# Designing an antibody against a YCII-related protein

An arginine stood out at this site, lying on a strand of the target with glutamates nearby. The target was a YCII-related domain-containing protein from Enterobacterales, and the binder was an antibody Fv. All structures and binding outcomes here were computed, not measured.

Target sequence: MLHAITLEYAGTKHELEKYIDAHKKWLAENIKQGRVVFAGPLEDGTGGFILAHGTESAAVVEMLSDDPFVHQGLVRVEIKTIEPAICSGHFYAGWAGEAKSL

Starting design: VH: QVQLVQSGAEVKKPGASVKVSCKASGYTFILHFIEWVRQAPRQGLEWMGEILPLNEITRLNQKFKDRVTMTRDTSTSTVYMELSSLRSEDTAVYYCARSELGRILDYWGQGTLVTVSS VL: DIVMTQTPLSLSVTPGQPASISCRSSQSLEDDFRPNALYWYLHKPGQPPQLLIYEISNRFSGVPDRFSGSGSGTDFTLKISRVEAEDVGVYYCMQNLELPATFGGGTKVEIK

In silico complex, binder last:
């Protein structure tokens, strides 16, 4: 399954700056471990987006609980879990589950 | 479906304390702030503070910081707001509400009437 | 604290007619990180408050499209294009840019 995660800033710029390096380290580790597919800032500057890959929502909640931004209450979170159904032929099959490639 | 269910009405004397519970269901309890808002008779809404159940981080309205304690029990998905040193002006309906992403105070509990009288 | 001032204090509307509620903040709500921290709630008699509009202009789930929000800086507006009997209650704006979060004084909407 894929998990679409939106993080929206709830803390001040100063508070976020204290933890930004730890947050980036957390992202990098989860990308290396294969739990995060990609992450990036929202275009409007209000937060970030994370696409995670895994079998269960509980594992995603556990991963997010270790994010320094989440742990310090500096972001508000939304998680949408998706069973991939259709994907591009350019989309890596390891993330696509049972999706039909077109 | 998000649901917040609060404890029943209370009658207290000045100087006592009250502890209101708010049981949450239908969403990931530990990841989302629970807010507390009150309304005194014939008055508007007043924000009291918020708690993140993950680790009990709280942000309190400074007006109440010496008298309000917020806690949670993750095993029952319940948060608590305790208001001490009660005064007659603390007579109000106390609400808990959830916040998620940009949708602040999106789902509310039914309210808990606290009456402070001598 | 940011003071939120609502006008009018009360509004008596013929059913089917439009209504407009103004909310003004004591300081700008513009912000690079949290630019849209303005919200509208309706408190109907005998019910808890309910979210109508989040982040200035977005309708919450189940809110009819006759409700719309707009504004920027210090000036914000809630509009009801055609008031219905079920819209009776007290309307509040709220800011959540700075703590404490603060509400306006409320606007009571009645049917005449």
């Amino acid at each position: 399954m894929l998990h679409a995660i939106t993080l929206e800033y709830a803390g001040t710029k100063h508070e976020l700056e204290k933890y930004i390096d730890a947050h980036k380290k957390w992202l990098a580790e989860n990308i290396k471990q294969g739990r995060v597919v990609f992450a990036g800032p929202l275009e409007d500057g209000t937060g970030g987006f994370i696409l995670a890959h895994g079998t269960e929502s509980a594992a995603v909640v556990e991963m997010l609980s270790d994010d320094p931004f989440v742990h310090q209450g500096l972001v508000r979170v939304e998680i949408k879990t998706i069973e991939p159904a259709i994907c591009s032929g350019h989309f890596y099959a390891g993330w696509a589950g049972e999706a039909k490639s077109l | 479906q998000v649901q917040l269910v609060q404890s029943g009405a209370e009658v207290k004397k000045p100087g006592a304390s009250v502890k209101v519970s708010c049981k949450a269901s239908g969403y990931t309890f530990i990841l989302h702030f629970i807010e507390w808002v009150r309304q005194a008779p014939r008055q508007g809404l007043e924000w009291m503070g918020e708690i993140l159940p993950l680790n009990e981080i709280t942000r309190l309205n400074q007006k109440f910081k010496d008298r309000v304690t917020m806690t949670r029990d993750t095993s029952t998905s319940t948060v608590y707001m305790e208001l001490s040193s009660l005064r007659s002006e603390d007579t109000a309906v106390y609400y808990c509400a959830r916040s998620e992403l940009g949708r602040i105070l999106d789902y509310w509990g039914q309210g808990t009437l606290v009456t402070v009288s001598s | 604290d940011i003071v939120m001032t609502q006008t009018p204090l009360s509004l008596s509307v013929t059913p089917g007619q439009p209504a407009s509620i103004s909310c003004r903040s004591s300081q700008s709500l513009e912000d690079d990180f949290r630019p849209n921290a303005l919200y509208w709630y309706l408190h109907k008699p005998g019910q808890p408050p309910q979210l109508l509009i989040y982040e200035i202009s977005n309708r919450f789930s189940g809110v009819p499209d006759r409700f719309s929000g707009s504004g920027s800086g210090t000036d914000f507006t809630l509009k009801i294009s055609r008031v219905e009997a079920e819209d009776v209650g007290v309307y509040y704006c709220m800011q959540n840019l700075e703590l404490p979060a603060t509400f306006g004084g409320g606007t009571k909407v009645e049917i005449k």

The prefixes H: and L: mark the binder's heavy and light chains, and target residues have no prefix. Numbering runs sequentially along each chain, not by an antibody scheme.

The arginine, Arg76, initially formed salt bridges with H:Glu35 and H:Glu50. CDR-H3 lay across the strands bearing Thr6, Glu8, Arg76 and Glu78. The other heavy-chain loops met Val61 and the stretch around His71, while CDR-L1 reached Tyr9 and Lys13.

## Variant 1: H:Leu101 to Lys, H:Arg103 to Glu, L:Phe33 to Ile, L:Arg34 to Lys

H:Leu101 rested on Thr6, Glu8 and Glu78, and H:Arg103 formed a salt bridge with Glu78. L:Phe33 touched Tyr9, Lys13 and Leu16, while L:Arg34 lay against Tyr9 and hydrogen-bonded to its backbone.

Together the substitutions were predicted to be harmless, but the starting design stayed. The salt bridge, hydrogen bond and Leu16 contact disappeared. H:Lys101 kept the leucine's partners and H:Leu31 gained Leu64, perhaps offsetting those losses.

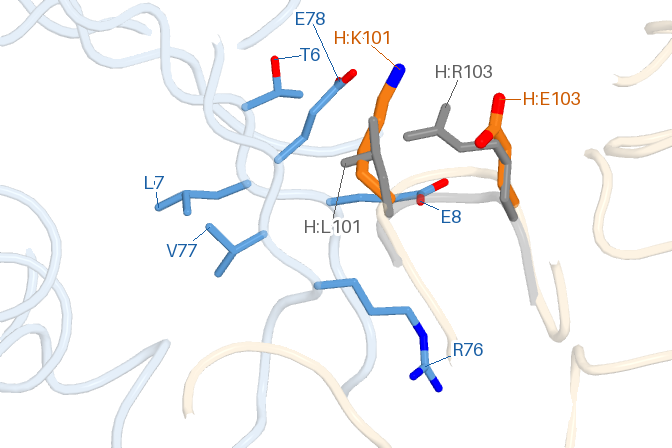
H:Leu101 to Lys and H:Arg103 to Glu near Thr6, Glu8, Arg76 and Glu78, with old side chains gray, new ones orange and target residues blue. Throughout, dashed lines are the polar contacts of just the one model drawn; some don't hold up in repeat predictions, and the text doesn't count them.

## Variant 2: L:Asp31 to Ser

L:Asp31, in CDR-L1, had no lasting contact with the target. With serine there, the design was more likely to bind, by the model, and became the best design so far.

Serine found no partner either, although H:Phe33 now touched Arg76. Removing a negative charge may have suited this glutamate-bearing site or shifted the loop.

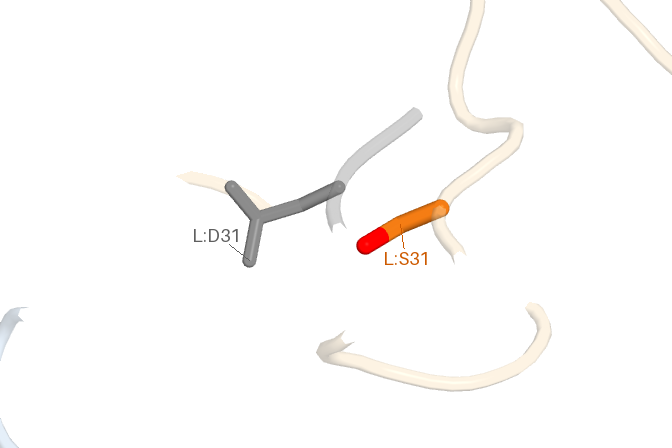
L:Asp31 to Ser, with no target residue close enough to draw.

## Variant 3: H:Leu101 to Tyr

This CDR-H3 leucine now sat among Thr6, Glu8, Arg76 and Glu78. Tyrosine was predicted to be severely damaging and was dropped.

It kept the other partners but lost Arg76, while H:Arg59 came close to that like-charged residue. The rigid, bulky ring probably fitted poorly among the long target side chains.

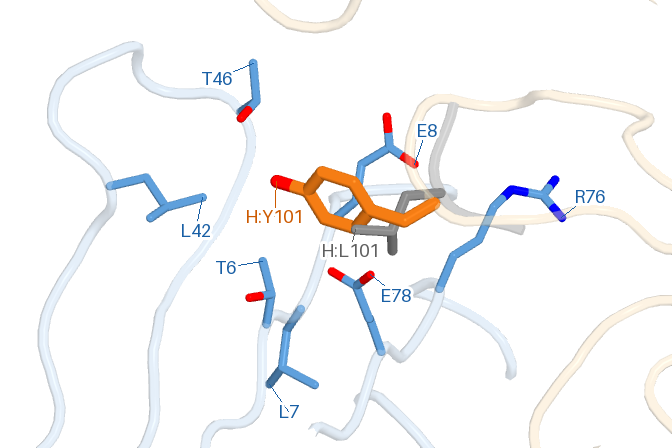
H:Leu101 to Tyr among Thr6, Glu8, Arg76 and Glu78.

## Variant 4: H:Gly102 to Asn

H:Gly102 hydrogen-bonded to Glu8 through its own backbone. Asparagine was expected neither to help nor to hurt, and glycine stayed. The bond persisted, as is reasonable for an interaction that uses no binder side chain.

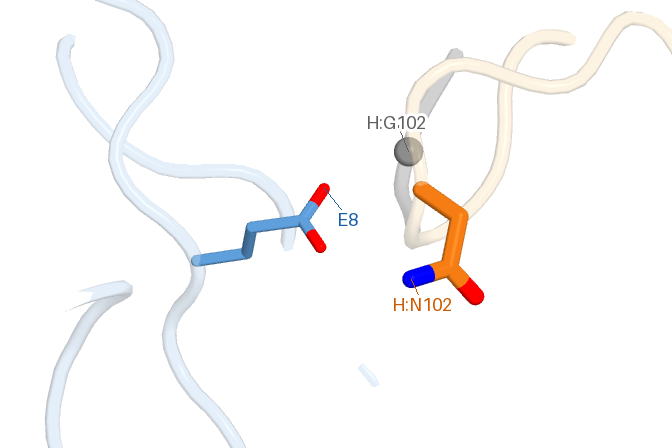
H:Gly102 to Asn beside Glu8.

## Variant 5: H:Ile57 to Val, H:Leu101 to Asp, L:Phe33 to Met

H:Ile57 in CDR-H2 touched Gln72, H:Leu101 covered the strands, and L:Phe33 met Tyr9, Lys13 and Leu16. By the model, this variant was far less likely to bind, and it was discarded.

It could not be placed reliably on the target. Repulsion of the aspartate by Glu8 and Glu78 was a plausible cause, though that substitution was never tried alone.

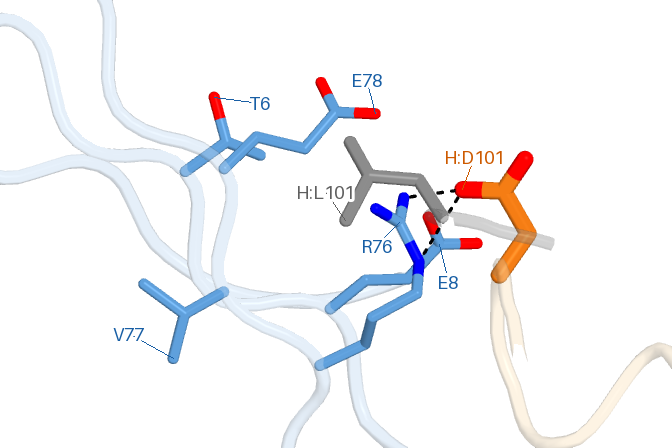
H:Leu101 to Asp near Glu8, Arg76 and Glu78.

## Variant 6: H:Leu101 to Lys

Lysine again replaced the leucine lying on Thr6, Glu8, Arg76 and Glu78, this time alone. The substitution was predicted to be harmful and was not kept.

Lysine touched only Glu78, H:Arg59 approached Arg76, and L:Arg34 lost a hydrogen bond to the Ala10 backbone. A charge complementary to the glutamates apparently could not repay the lost packing. In variant 1, the different surroundings, including H:Glu103, may have accommodated it.

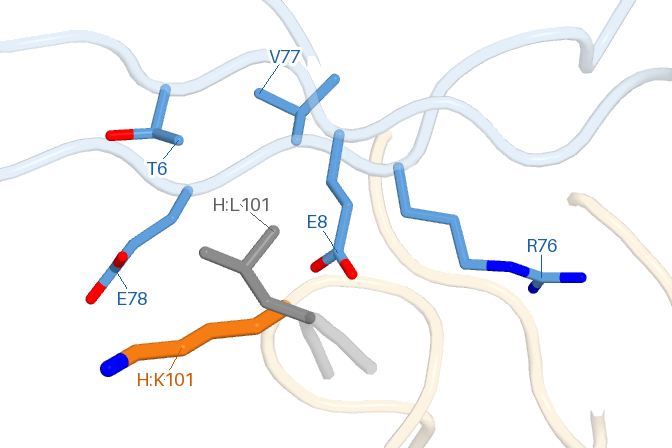
H:Leu101 to Lys near Thr6, Glu8, Arg76 and Glu78.

## Variant 7: H:Ile57 to Leu, H:Arg103 to Ser, H:Asp106 to Leu

H:Ile57 touched Gln72, and H:Asp106 had no regular partner. In the best design so far, H:Arg103 lay against Arg76, positive beside positive. The combination was predicted to be advantageous and was carried forward.

H:Leu57 retained Gln72, H:Ser103 only grazed Glu8 and Arg76, and H:Leu106 made no lasting contact. H:Glu100 no longer crowded Glu78, although H:Phe33 lost Arg76 and L:Arg34 lost its Ala10 bond. Reduced repulsion may explain the gain, but no single substitution could be credited.

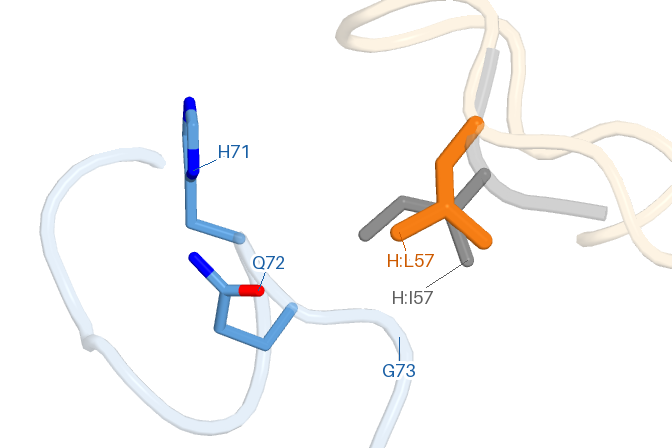
H:Ile57 to Leu beside His71, Gln72 and Gly73.

## Variant 8: H:Glu100 to Asp

H:Glu100 made only glancing contact with Arg76. Shortening it was predicted to be tolerated, without benefit, so glutamate remained. Aspartate carried the same charge and made the same marginal contact.

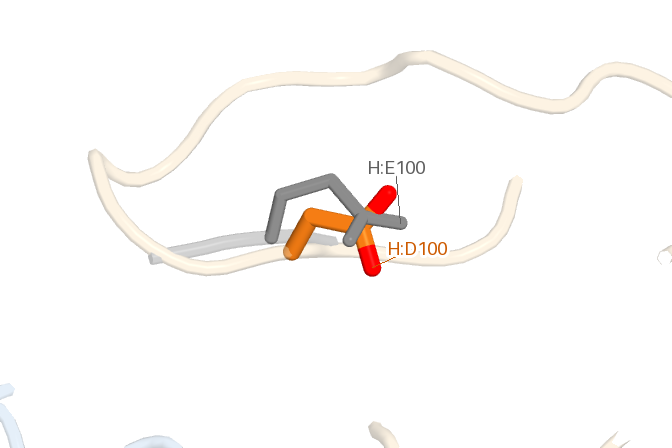
H:Glu100 to Asp, with no target residue within drawing range.

## Variant 9: H:Leu31 to Ser, H:Leu54 to Ser, H:Leu57 to Ser, H:Leu101 to Tyr

These leucines spanned the heavy-chain loops. H:Leu31 met Val61, H:Leu54 met Ser65, Val70 and His71, H:Leu57 met Gln72, and H:Leu101 covered the strands. Replacing them was expected to hurt greatly, and all were retained.

No dependable binding arrangement emerged. The serines probably removed useful nonpolar surface, but their share was unclear because the tyrosine alone had already been predicted to be very damaging.

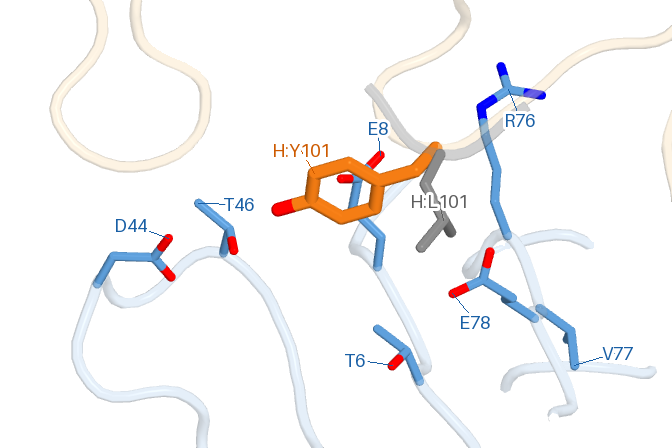
H:Leu101 to Tyr, overlaid on the earlier design's pose, near Glu8, Arg76 and Glu78.

## Variant 10: H:Ser99 to Pro, H:Leu101 to Gln, L:Phe33 to Ile

H:Ser99 hydrogen-bonded to Arg76, H:Leu101 held its strand contacts, and L:Phe33 touched Tyr9, Lys13 and Leu16. The variant was about as likely to bind, by the model, and was not adopted.

Proline merely brushed Arg76, isoleucine kept only Lys13, and H:Glu100 neared Glu78. Glutamine, however, lay against Thr6, Glu8 and Glu78 and hydrogen-bonded to the backbones of Thr6 and Arg76. Its flexible, neutral side chain may have balanced the losses.

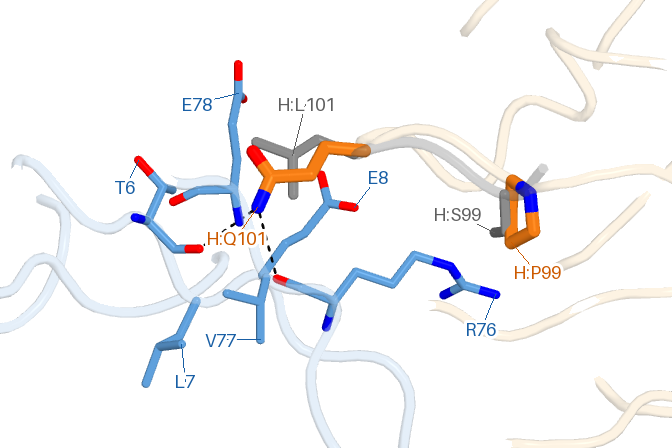
H:Leu101 to Gln and H:Ser99 to Pro near Thr6, Glu8, Arg76 and Glu78.

## Variant 11: H:Ser99 to Pro, H:Gly102 to Ser, L:Asp32 to Glu, L:Phe33 to Ile

H:Ser99 bonded to Arg76, and the H:Gly102 backbone to Glu8. L:Asp32 had no steady partner, while L:Phe33 met Tyr9, Lys13 and Leu16. Predicted to be helpful, this set gave the new best design so far.

Proline rested against Arg76, H:Ser102 preserved the backbone bond, and isoleucine kept Tyr9 and Lys13. L:Glu32 formed a salt bridge with Lys13, and H:Asn55 gained packing and a hydrogen bond with His71, although H:Glu100 neared Glu78. Glutamate's longer reach and proline's stiffening of CDR-H3 may both have contributed, but their effects were not separated.

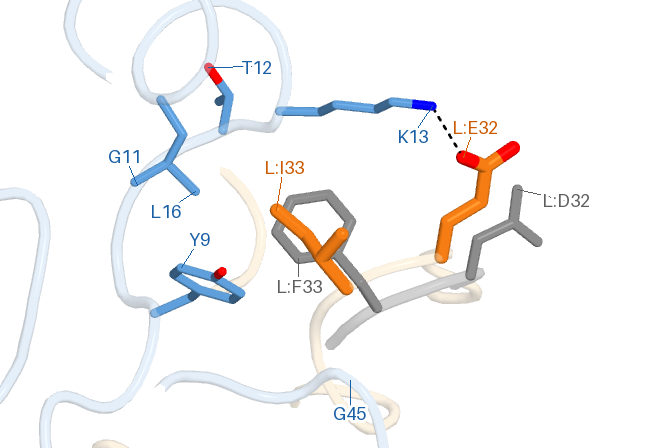
L:Phe33 to Ile and L:Asp32 to Glu near Tyr9, Lys13 and Leu16.

## Variant 12: L:Glu98 to Gln

L:Glu98, in CDR-L3, did not consistently reach the target. Neutralizing it was predicted to be harmless but brought no gain, so it was left unchanged. Glutamine also lacked a partner, suggesting a peripheral position.

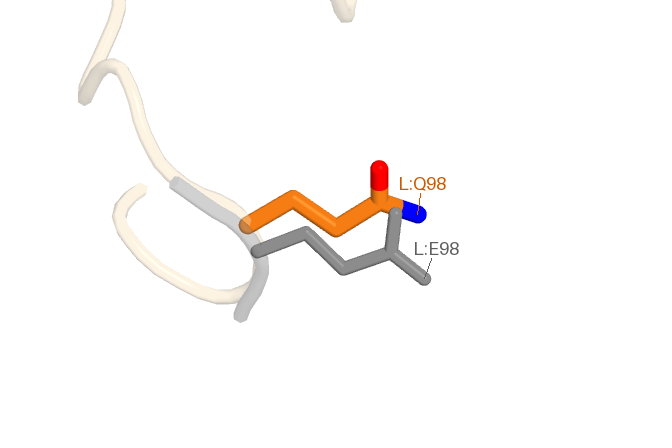
L:Glu98 to Gln, with no target residue near enough to show.

## Variant 13: H:Asn55 to Phe, H:Leu101 to Pro, H:Ser102 to Asn, L:Glu32 to Ile

H:Asn55 hydrogen-bonded to His71, and H:Leu101 touched Glu8, Arg76 and Glu78. The H:Ser102 backbone bonded to Glu8, and L:Glu32 paired with Lys13. The substitutions were predicted to be very harmful and were rejected.

The model found no convincing placement for this binder. Phenylalanine lacks asparagine's hydrogen-bonding amide, isoleucine cannot form a salt bridge, and proline may have distorted CDR-H3. Any of these could have mattered.

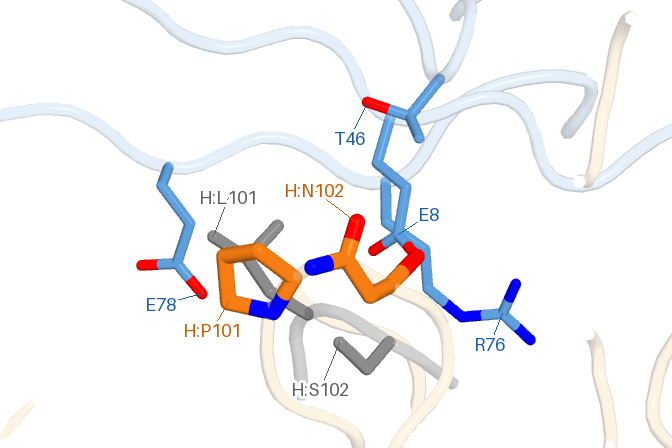
H:Leu101 to Pro and H:Ser102 to Asn near Glu8, Arg76 and Glu78.

## Variant 14: H:Glu100 to Asp

H:Glu100 now lay near the like-charged Glu78. Aspartate left the design no more or less likely to bind, by the model, and was not kept. It avoided Glu78 and skimmed Arg76, suggesting that the repulsion had cost little.

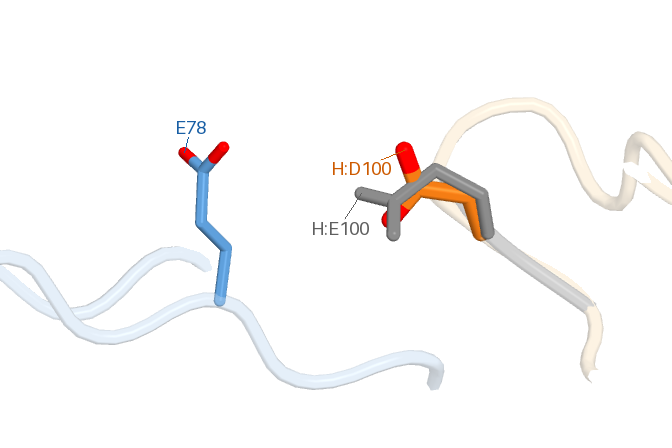
H:Glu100 to Asp beside Glu78.

## Variant 15: H:Thr28 to Ile, L:Glu32 to Gln, L:Ile33 to Gln

H:Thr28 in CDR-H1 touched Val61, L:Glu32 paired with Lys13, and L:Ile33 lay against Tyr9 and Lys13. These changes were expected to hurt, and none was carried forward.

H:Ile28 still met Val61, but the salt bridge vanished and L:Gln33 touched only Lys13. L:Arg34 also lost its packing against Tyr9, and L:Pro35 left Thr46. A general loosening of CDR-L1 was the likeliest explanation.

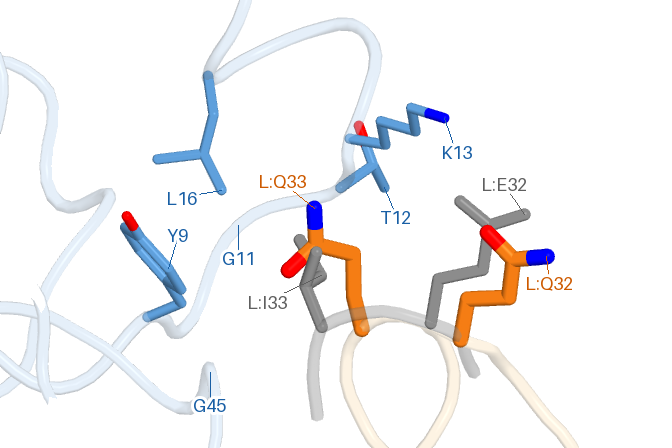
L:Ile33 to Gln and L:Glu32 to Gln near Tyr9, Lys13 and Leu16.

## Variant 16: H:Leu101 to Phe, H:Ser102 to Val, H:Ser103 to Thr

H:Leu101 touched Glu8, Arg76 and Glu78, the H:Ser102 backbone bonded to Glu8, and H:Ser103 now hydrogen-bonded to Arg76. Enlarging all three was predicted to be highly damaging, so the variant was set aside.

Phenylalanine kept Glu8 and Glu78 but lost Arg76, as did H:Pro99, and threonine had no stable contact. New backbone bonds, from H:Phe101 to Glu78 and from H:Val102 to Arg76, apparently did not compensate. As with tyrosine, extra bulk may have spoiled the fit around Arg76.

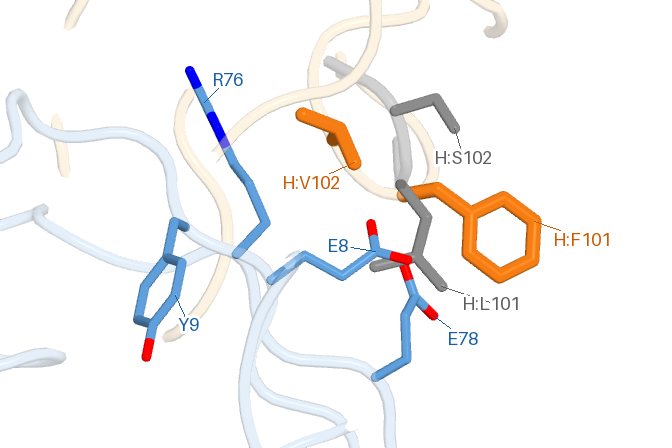
H:Leu101 to Phe and H:Ser102 to Val near Glu8, Tyr9, Arg76 and Glu78.

## Variant 17: L:Ala37 to Lys

L:Ala37, in CDR-L1, had no persistent target contact. Lysine was predicted to be advantageous and was kept.

It found no steady partner itself. L:Arg34 gained a hydrogen bond to the Tyr9 backbone but approached the like-charged Arg76, and L:Glu32 lost its salt bridge. These mixed changes did not clearly explain the result.

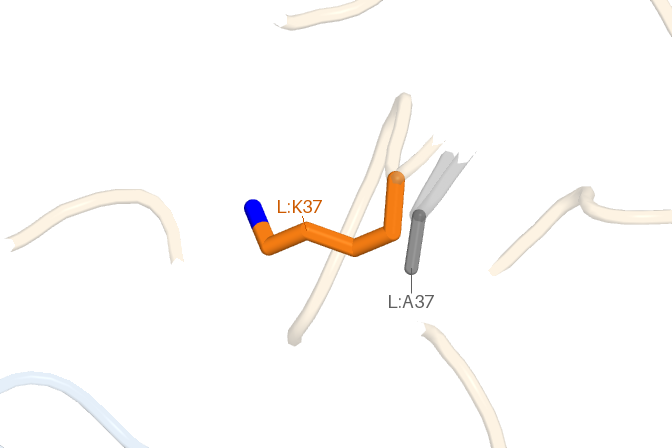
L:Ala37 to Lys, with no target residue close enough to appear.

## The final design

Variant 17 was the best overall and, by the model, far more likely to bind than the start, with a confidently predicted interface. Its heavy chain carried H:Ile57 to Leu, H:Ser99 to Pro, H:Gly102 to Ser, H:Arg103 to Ser and H:Asp106 to Leu. Its light chain carried L:Asp31 to Ser, L:Asp32 to Glu, L:Phe33 to Ile and L:Ala37 to Lys.

Final sequence: VH: QVQLVQSGAEVKKPGASVKVSCKASGYTFILHFIEWVRQAPRQGLEWMGEILPLNELTRLNQKFKDRVTMTRDTSTSTVYMELSSLRSEDTAVYYCARPELSSILLYWGQGTLVTVSS VL: DIVMTQTPLSLSVTPGQPASISCRSSQSLESEIRPNKLYWYLHKPGQPPQLLIYEISNRFSGVPDRFSGSGSGTDFTLKISRVEAEDVGVYYCMQNLELPATFGGGTKVEIK

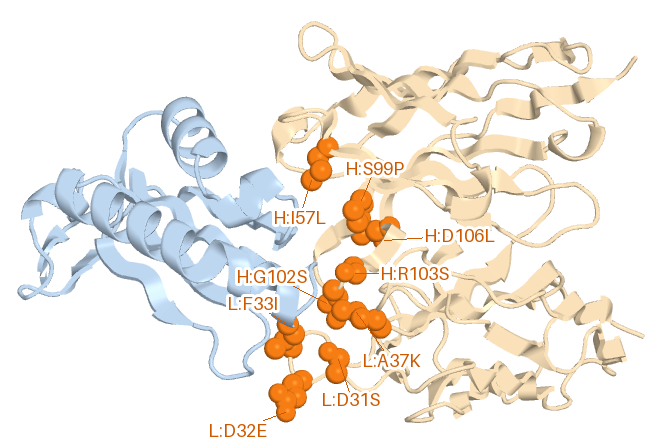
The final complex, with the target pale blue, the binder pale orange and side chains that differ from the start as orange spheres.

## What this target wants from a binder

The predictions favored a compact CDR-H3 fitted around Arg76. H:Leu101 spanned Glu8, Arg76 and Glu78, H:Pro99 and the small, polar H:Ser103 engaged the arginine, and the backbone of H:Ser102 held Glu8. No replacement improved on H:Leu101, although glutamine and lysine were each tolerated in one combination.

Around this center, the favored designs kept largely nonpolar contacts: H:Thr28, H:Ile30 and H:Leu31 on Val61, H:Leu54 on Ser65 and His71, and H:Leu57 on Gln72. H:Asn55 and H:Arg59 supplied hydrogen bonds along His71 to Gly73. In CDR-L1, the predictions favored isoleucine or phenylalanine at L:33 against Tyr9 and Lys13, supported by L:Arg34 and L:Pro35. They also favored L:Ser31 and L:Lys37, each of which made the loop less negative without steadily touching the target.

The predictions argued against an aromatic ring at H:101, or lysine there as a lone change. Less certainly, because the evidence came from combinations, they also disfavored aspartate or proline at H:101, an arginine at H:103 pressed against Arg76, and polar replacements for the surrounding nonpolar contacts.